How does a binder grip a small nonpolar patch surrounded by charge? That is the problem posed by this mostly helical site on a predicted ester cyclase from Staphylococcus. Leucine, alanine and phenylalanine side chains lie among glutamates, lysines and other polar groups, which give up their water reluctantly unless offered a new partner.

The target's sequence is: MKNRKELIKAFYKLIENEDYEELKTFCHDDFVFYPQIDTPYYGVEGLKVSEGKNFAAFPDFKMPVKEIILGNNNSAAVYLTFEGKHTGTPFNGVRPNGKHVRFSLMMLLKFKDNKIVEKIACRCQ

The binder is a nanobody, which starts as: QLQLVESGGGLVQAGGSMRLSCAASRNADFTYMGWHRQAPGKQRELVAKIILAVPLYADSVKGRFTISRDNTKNTVYLQMNSLKVEDTAVYYCAAKESSSKKYYWGQGTQVTVSS

Here is the predicted structure of the unmutated complex.
């Protein structure tokens, strides 16, 4: 469990910087991202596609990490926000309107061989 | 105009130790800082990198080399212990700036390990 909080902080910093090649260093070969239940994006390439939608809609998109809670079964919960100004492409059926968006997210991370193997989003209203 | 300035390097006997330093010419937020090396006739390879506070090492140097950074001095260090002849190479400092996403490279410093 050493450095797991620091690993998680580095992981989200790399996403924020769109540094997907370095992100592979932290991801298991079997990595899957679930932005919602039943919607898998496979591998770091899948994560890139999904996060790319966020950067396309919100060019200044950020996900500041607020809290990290380490679990017992190679898991962690990450509380963070989704933030950006909607000036790009449509997002969730909404045309760009120039408004600043800020809402809470919880992420469940699962680990295998000290690498992130699953990233599961839960959106808070 | 960001420059990486390397120091350390030189000649050392096998089994010895050496410390490399690399300082950035201005204060910047780096995604990572790290060290690569290139031996004669070989491609440049990663030796070690540090992403925020997380160090990562090539298999060939694990347990012998230690990377660290001092953010107050914008400096990255490579402590090389139990040096082997095969560690002989030019060592390059590298850094990636978060805001620009640009890579920067130092000029390189020669490390020569004699038997």
């Amino acid at each position: 469990m050493k450095n797991r909080k620091e690993l998680i902080k580095a992981f989200y910093k790399l996403i924020e910087n769109e540094d997907y090649e370095e992100l592979k260093t932290f991801c298991h070969d079997d990595f899957v991202f679930y932005p919602q239940i039943d919607t898998p994006y496979y591998g770091v390439e899948g994560l890139k596609v999904s996060e790319g939608k966020n950067f396309a809609a919100f060019p200044d998109f950020k996900m500041p990490v607020k809290e990290i809670i380490l679990g017992n079964n190679n898991s962690a919960a990450v509380y963070l926000t989704f933030e950006g100004k909607h000036t790009g492409t449509p997002f969730n059926g909404v045309r760009p309107n120039g408004k600043h968006v800020r809402f809470s997210l919880m992420m469940l991370l699962k680990f295998k061989d000290n690498k992130i193997v699953e990233k599961i989003a839960c959106r808070c209203q | 105009q960001l420059q990486l300035v390397e120091s350390g390097g030189g000649l050392v006997q096998a089994g010895g130790s050496m410390r490399l330093s690399c300082a950035a010419s201005r204060n910047a937020d780096f995604t990572y800082m790290g060290w690569h090396r290139q031996a004669p006739g070989k491609q440049r390879e990663l030796v070690a990198k540090i992403i925020l506070a997380v160090p990562l090492y090539a298999d060939s140097v694990k347990g012998r080399f230690t990377i660290s950074r001092d953010n107050t001095k914008n400096t990255v260090y490579l402590q090389m212990n139990s040096l082997k002849v095969e560690d002989t190479a030019v060592y390059y400092c590298a850094a990636k700036e978060s805001s620009s996403k640009k890579y920067y490279w130092g000029q390189g410093t020669q490390v020569t390990v004699s038997s």

All structures and binding outcomes here are a computer model's predictions, not measurements. Residues are numbered sequentially along each chain, not by an antibody scheme. Every edit falls in one of the nanobody's binding loops, CDR1, CDR2 or CDR3, and each trial is built on and compared with the best design so far, called the reference.

## Trial 1

What happens when Tyr32Trp in CDR1 is combined with Ile51Glu in CDR2?

Predicted binding is far weaker, and the starting design remains the reference. There, Tyr32 rests against the target's Glu22, and Ile51 covers its Leu14 and Phe26. The variant cannot be placed reliably, so its contacts are unknown. Burying a carboxylate against nonpolar side chains is a likely cost, though the larger tryptophan may contribute.

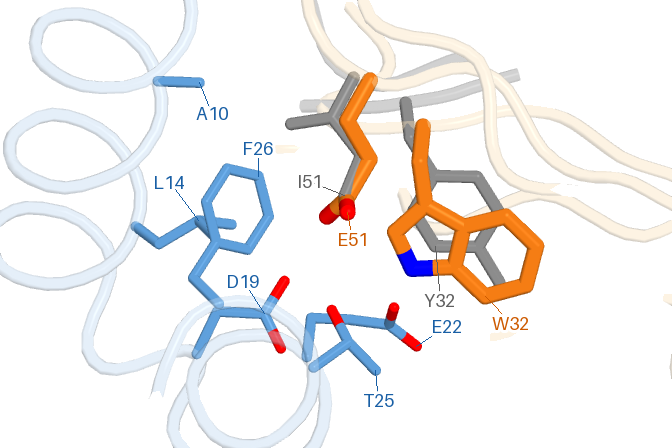
Ile51Glu and Tyr32Trp, with old side chains in gray, new ones in orange, and the target's Leu14, Glu22, Phe26 and neighbors in blue. Dashes in these pictures mark polar contacts in a single prediction; the discussion ignores those that don't recur across predictions.

## Trial 2

How does the binder fare with Ala53Ser in CDR2 and Tyr103Leu in CDR3?

Predicted binding is essentially unchanged, so neither edit is kept. Ser53 forms a hydrogen bond to the target's Glu6, which alanine merely touches, while Leu103 gives up tyrosine's hydrogen bond to target Glu22. The binder's Lys49 and Leu56 also lose interactions with target Thr25, as does its Ser98 with target Asn17. The gain may offset the losses, or each may matter little.

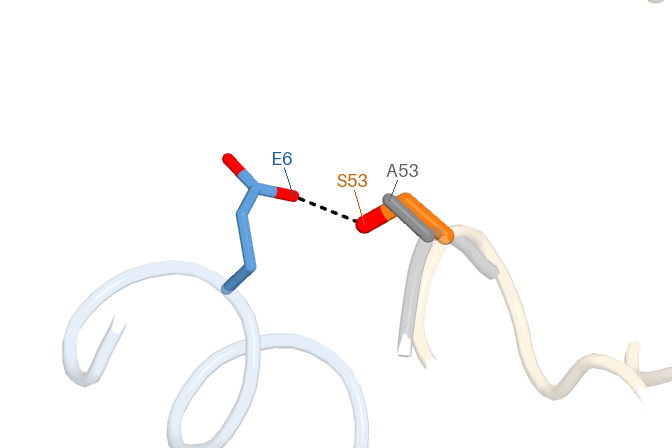
Ala53Ser beside the target's Glu6.

## Trial 3

What does Lys101Tyr in CDR3 do by itself?

It brings a large predicted loss and is dropped. Lys101 lies along the target's Asn17 and forms a salt bridge with its Glu18; with tyrosine, no dependable binding arrangement emerges. Losing the charge need not be the cause: a rigid aromatic ring may simply fit poorly where a slender, flexible chain meets this polar edge.

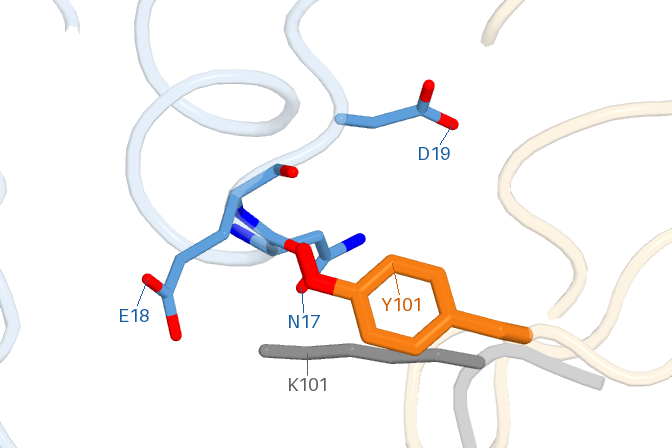
Lys101Tyr with the target's Asn17, Glu18 and Asp19.

## Trial 4

What follows from Asp29Gly in CDR1 together with Leu52Gly in CDR2?

The variant is expected to be a weaker binder, and the reference stands. Asp29 pairs with the charge of the target's Lys13, while Leu52 lies across its Lys9, Ala10 and Lys13. Neither glycine keeps a lasting contact. The binder's Thr31 settles against target Asn17, but its Ser98 and Tyr103 lose their hydrogen bonds. Lost packing and lost charge pairing are both plausible causes.

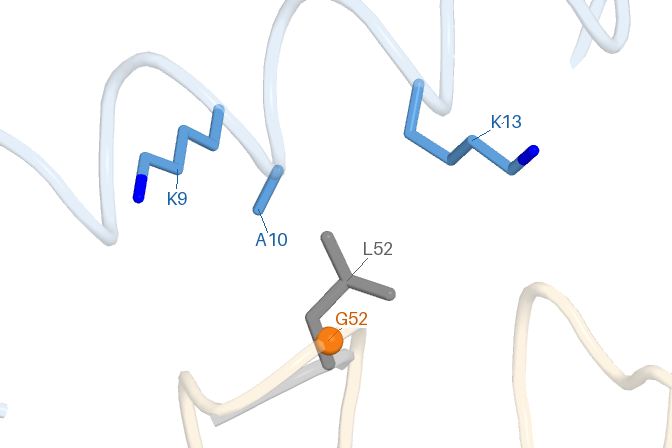
Leu52Gly with the target's Lys9, Ala10 and Lys13.

## Trial 5

How do Lys49Val in CDR2 and Tyr103Asn in CDR3 affect the interface?

Predicted binding is sharply reduced, and both edits are discarded. In the reference, the target's Glu22 receives a salt bridge from Lys49 and a hydrogen bond from Tyr103; Lys49 also bonds to target Thr25. The variant's position is uncertain. Since Tyr103 is replaced with little net effect in trial 2, the missing lysine is the likelier cause.

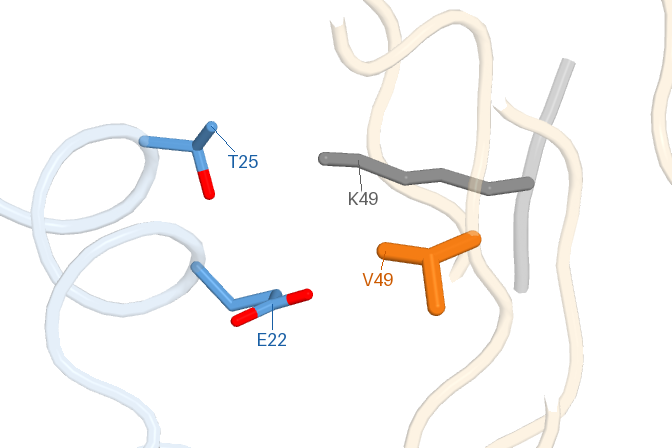
Lys49Val with the target's Glu22 and Thr25.

## Trial 6

What if CDR2 takes both Lys49Asn and Ile51Tyr?

A much weaker binder is expected, so the reference stays. Asparagine is shorter than lysine and has no charge to offer the target's Glu22. Tyrosine puts a long, polar-tipped ring where isoleucine fits against target Leu14 and Phe26. Either could disrupt this central region, and the model offers no trustworthy complex to tell them apart.

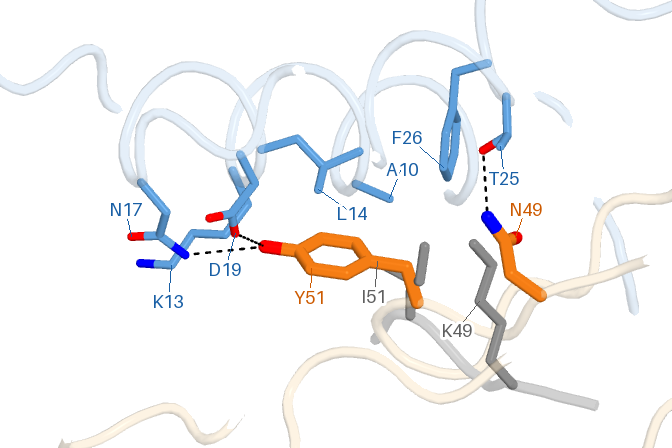
Ile51Tyr and Lys49Asn among target residues including Leu14, Asp19, Thr25 and Phe26.

## Trial 7

What comes of pairing Leu52Asp in CDR2 with Lys101Trp in CDR3?

The predicted loss is large, and the pair is set aside. No convincing placement is found for the variant. Aspartate might seem suited to the target's Lys9 and Lys13, but Leu52 packs against these residues and target Ala10, and much of a lysine is hydrocarbon. Tryptophan removes the salt bridge to target Glu18 and may repeat the difficulty of a ring at binder position 101.

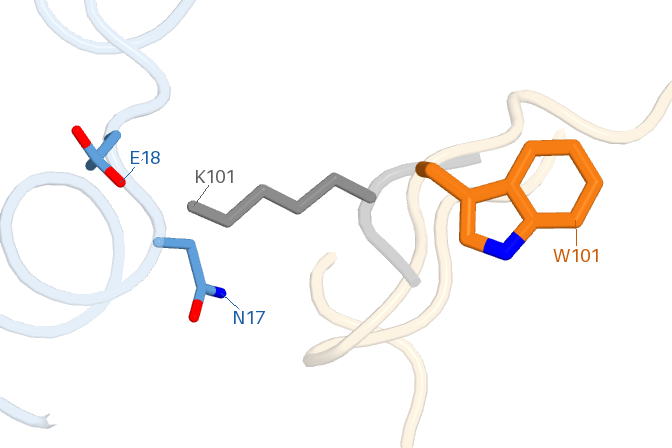
Lys101Trp near the target's Asn17 and Glu18, with the variant laid onto the reference's pose.

## Trial 8

How does the design respond to Lys49Tyr in CDR2 and Tyr103Trp in CDR3?

Predicted binding is far weaker, and neither edit carries forward. Both original side chains engage the target's Glu22, whereas the variant has no well-defined position. The new rings can donate hydrogen bonds, but neither supplies a positive charge. This fits a need for Lys49, although added bulk could also be responsible.

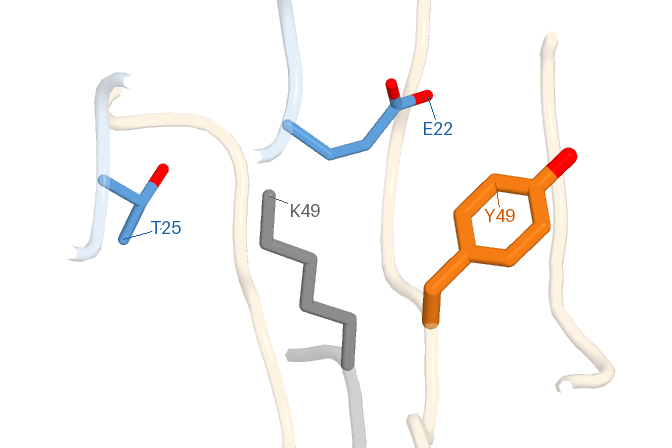
Lys49Tyr with the target's Glu22 and Thr25.

## Trial 9

What is the effect of Ser99Gly alone in CDR3?

Predicted binding is improved, and this variant becomes the reference. Ser99 has no persistent contact, but the Gly99 backbone forms a hydrogen bond to the target's Asn17. The binder's Ile51 now reaches target Glu22, its Lys96 forms a salt bridge with the same residue, and its Leu56 meets target Phe26. Meanwhile, its Asp29 releases target Lys13 and its Ser98 releases target Asn17. The edit appears to let the loop settle differently, with consequences across the interface.

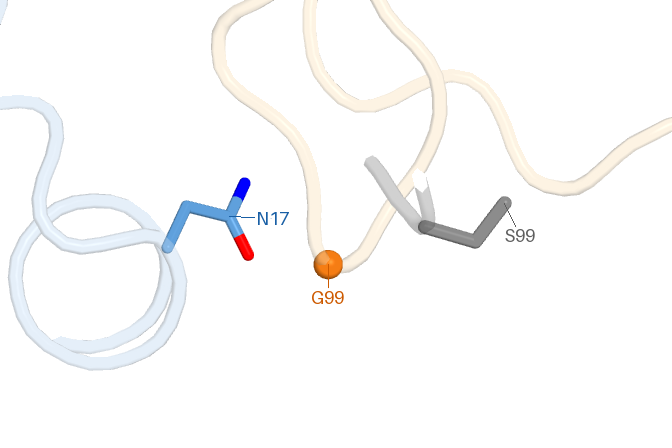
Ser99Gly beside the target's Asn17.

## Trial 10

What happens with Leu56Phe in CDR2 and Glu97Arg in CDR3?

The result is a predicted gain, and both edits enter the reference. Phe56 lies against the target's Thr25 and Phe26, as leucine does, and residue 97 only grazes target Asn17 in either form. These contacts do not explain the gain. The ring may cover the patch more fully, or arginine may suit the site's overall negative charge, but neither edit can be credited alone.

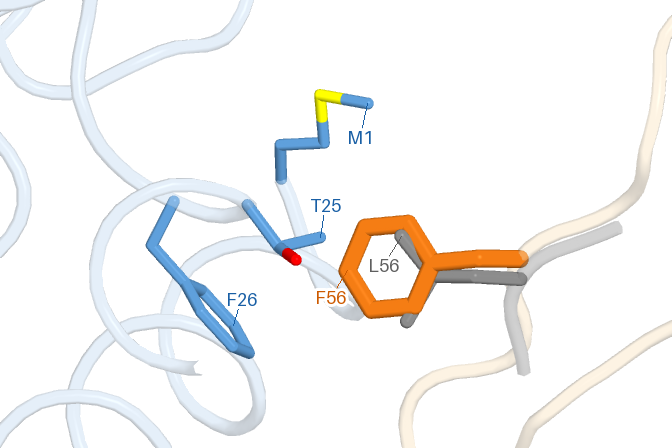
Leu56Phe with the target's Met1, Thr25 and Phe26.

## Trial 11

How do Phe56Tyr in CDR2 and Ser100Lys in CDR3 compare with the reference?

Predicted binding is weaker, so both are dropped. Tyr56 keeps contact with the target's Thr25 but loses its Phe26. Residue 100 trades a glancing touch on target Asn17 for one on target Asp19, and the binder's Lys101 gains packing against target Glu18. Tyrosine's hydroxyl may draw the ring away from its nonpolar partner, though an effect of Lys100 cannot be excluded.

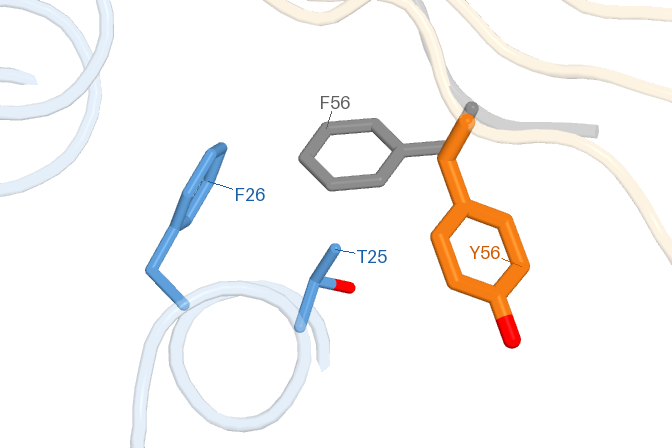
Phe56Tyr with the target's Thr25 and Phe26.

## Trial 12

What do Thr31Val in CDR1 and Ser98Asp in CDR3 do together?

This variant is expected to be a stronger binder and becomes the reference. Val31 exchanges threonine's hydrogen bond to the target's Asn17 for packing against its Lys13. Where Ser98 offers that lysine a hydrogen bond, Asp98 packs against it, forms a salt bridge with it and also bonds to target Asn17. Together these changes apparently outweigh the repulsion from nearby target Glu16.

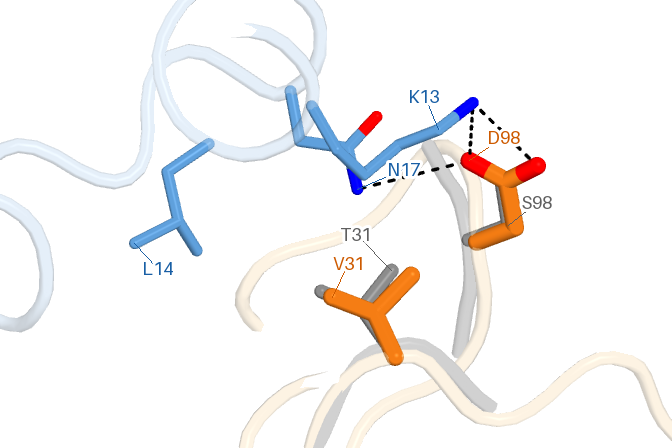
Ser98Asp and Thr31Val with the target's Lys13, Leu14 and Asn17.

## Trial 13

What results from Leu52Tyr in CDR2 and Lys96Ser in CDR3?

Predicted binding is greatly reduced, leaving the reference in place. Leu52 sits against the target's Ala10 and Lys13, and Lys96 bridges its acidic Asp19 and Glu22. The variant's arrangement is too uncertain to interpret. Serine cannot replace those salt bridges and tyrosine may crowd the helix, so either edit could account for the loss.

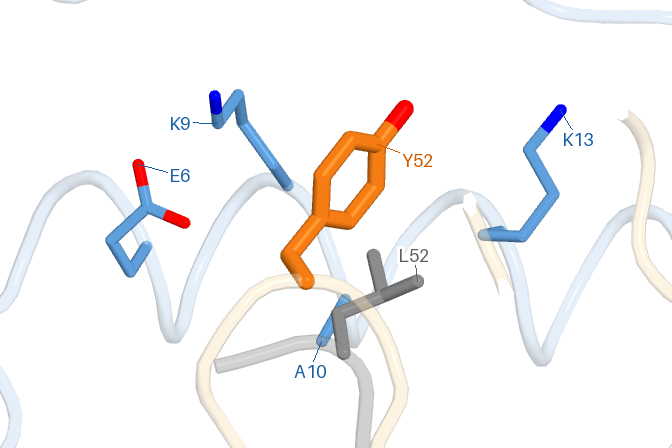
Leu52Tyr with the target's Glu6, Lys9, Ala10 and Lys13.

## Trial 14

What if Asp98Ser returns serine to CDR3 while the binder keeps Val31?

There is a predicted loss, so Asp98 stays. Serine retains a hydrogen bond to the target's Lys13, but the salt bridge, the packing and the bond to target Asn17 disappear. This single edit isolates a contribution from Asp98, probably because its carboxylate serves the lysine and the asparagine at once.

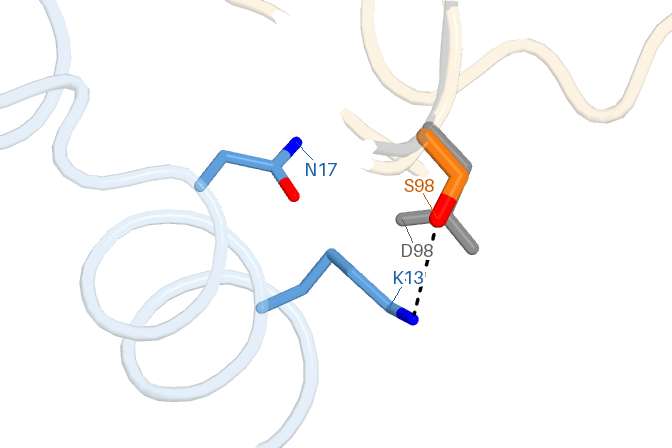
Asp98Ser with the target's Lys13 and Asn17.

## Trial 15

How does the binder fare with Lys49Glu in CDR2 and Asp98Tyr in CDR3?

It is expected to be a far weaker binder, and neither edit is retained. Glu49 loses the salt bridge to the target's Glu22 and only brushes its Thr25. Tyr98 rests on target Asn17 but no longer holds target Lys13. The binder's Val31 and Lys101 lose contacts too, although its Ile51 reaches target Thr25. Breaking charge pairs on both sides of the site probably explains the size of the loss.

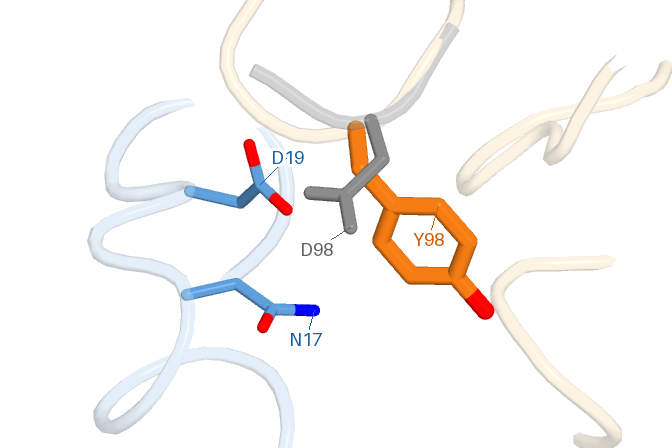
Asp98Tyr near the target's Asn17 and Asp19, with the reference binder laid onto the variant's pose.

## Trial 16

What follows when Phe56Tyr in CDR2 accompanies Gly99Leu in CDR3?

Predicted binding is reduced, and the reference holds. Leu99 preserves the backbone hydrogen bond to the target's Asn17, while Tyr56 again keeps target Thr25 and loses target Phe26. The parallel with trial 11 points toward the added hydroxyl, although neither trial tests it alone.

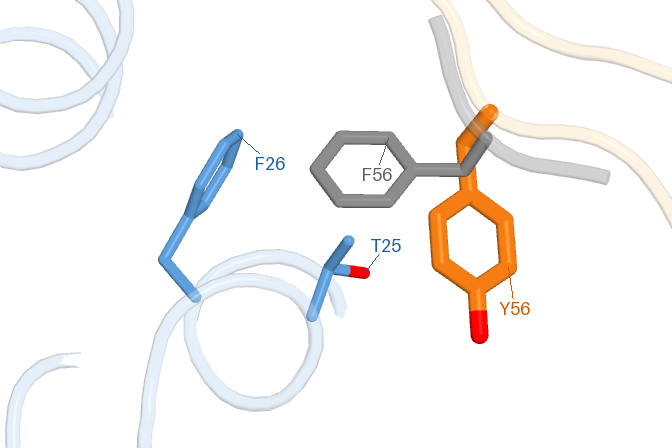
Phe56Tyr beside the target's Thr25 and Phe26.

## Trial 17

What is the effect of Ile51Leu in CDR2 with Gly99Lys in CDR3?

Predicted binding is about the same, and the edits are not adopted. Leu51 keeps the target's Leu14, Glu22 and Phe26 and adds its Thr25. Lys99 retains the backbone bond to target Asn17 and bonds to the backbone of target Glu16 and Phe61, while the binder's Lys101 loses its bond to the backbone of target Glu18. A similar aliphatic side chain seems acceptable at position 51, and glycine is apparently not essential at 99.

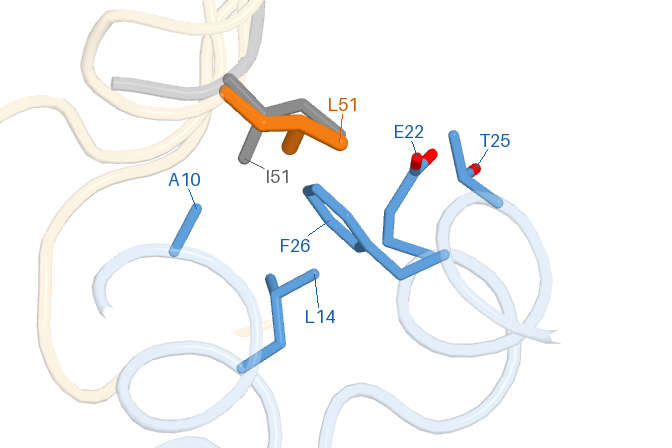
Ile51Leu with the target's Ala10, Leu14, Glu22, Thr25 and Phe26.

## Trial 18

What happens when CDR3 takes Lys101Thr and Tyr103Phe?

Predicted binding hardly moves, so the reference is kept. Thr101 still touches the target's Asp19 but lacks lysine's hydrogen bond to the backbone of its Glu18. Phe103, without the hydroxyl, only skims target Glu22. Both bonds seem dispensable here, suggesting that bulk, more than lost charge, lies behind the earlier trouble at binder position 101.

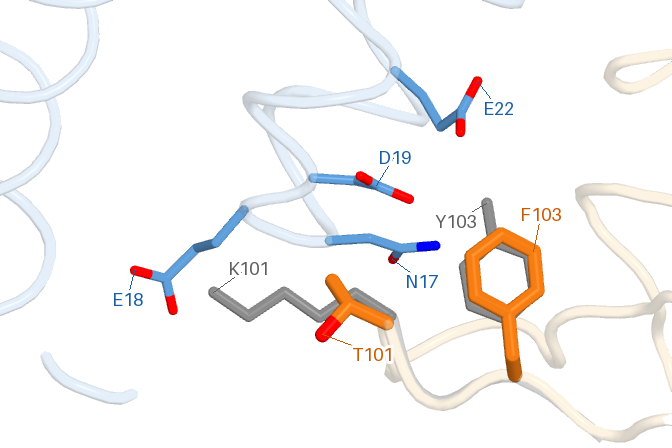
Lys101Thr and Tyr103Phe with the target's Asn17, Glu18, Asp19 and Glu22.

## The design and the site

The best design is the one from trial 12, carrying Thr31Val, Leu56Phe, Glu97Arg, Ser98Asp and Ser99Gly. Its predicted binding is far stronger than that of the start, and its interface is modelled with confidence.

Its sequence is: QLQLVESGGGLVQAGGSMRLSCAASRNADFVYMGWHRQAPGKQRELVAKIILAVPFYADSVKGRFTISRDNTKNTVYLQMNSLKVEDTAVYYCAAKRDGSKKYYWGQGTQVTVSS

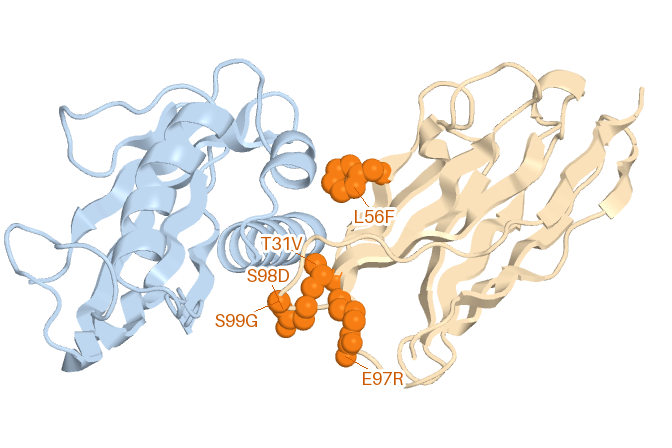
The whole final complex, with the target in pale blue, the binder in pale orange, and side chains that differ from the start as orange spheres.

The predictions favor a nonpolar CDR2 surface against the target's helices: isoleucine or leucine at binder position 51 over target Leu14 and Phe26, leucine at 52 against target Ala10 and Lys13, and phenylalanine at 56 on target Thr25 and Phe26.

Around that surface, they favor complementary charges. The binder's Lys49 and Lys96 meet the acidic patch formed by target Glu22 and Asp19, while its Asp98 pairs with target Lys13, against which its Val31 also packs. Glycine at binder position 99 is preferred to serine and offers its backbone to target Asn17. Only the preferences at 98 and 99 among these rest on single edits; the others are inferred from pairs.

Binder positions 53 and 103 appear more forgiving. The predictions disfavor designs that remove Lys49 or Lys96, put an acid or tyrosine at 51 or 52, add a hydroxyl to Phe56, or place a large aromatic ring at 101.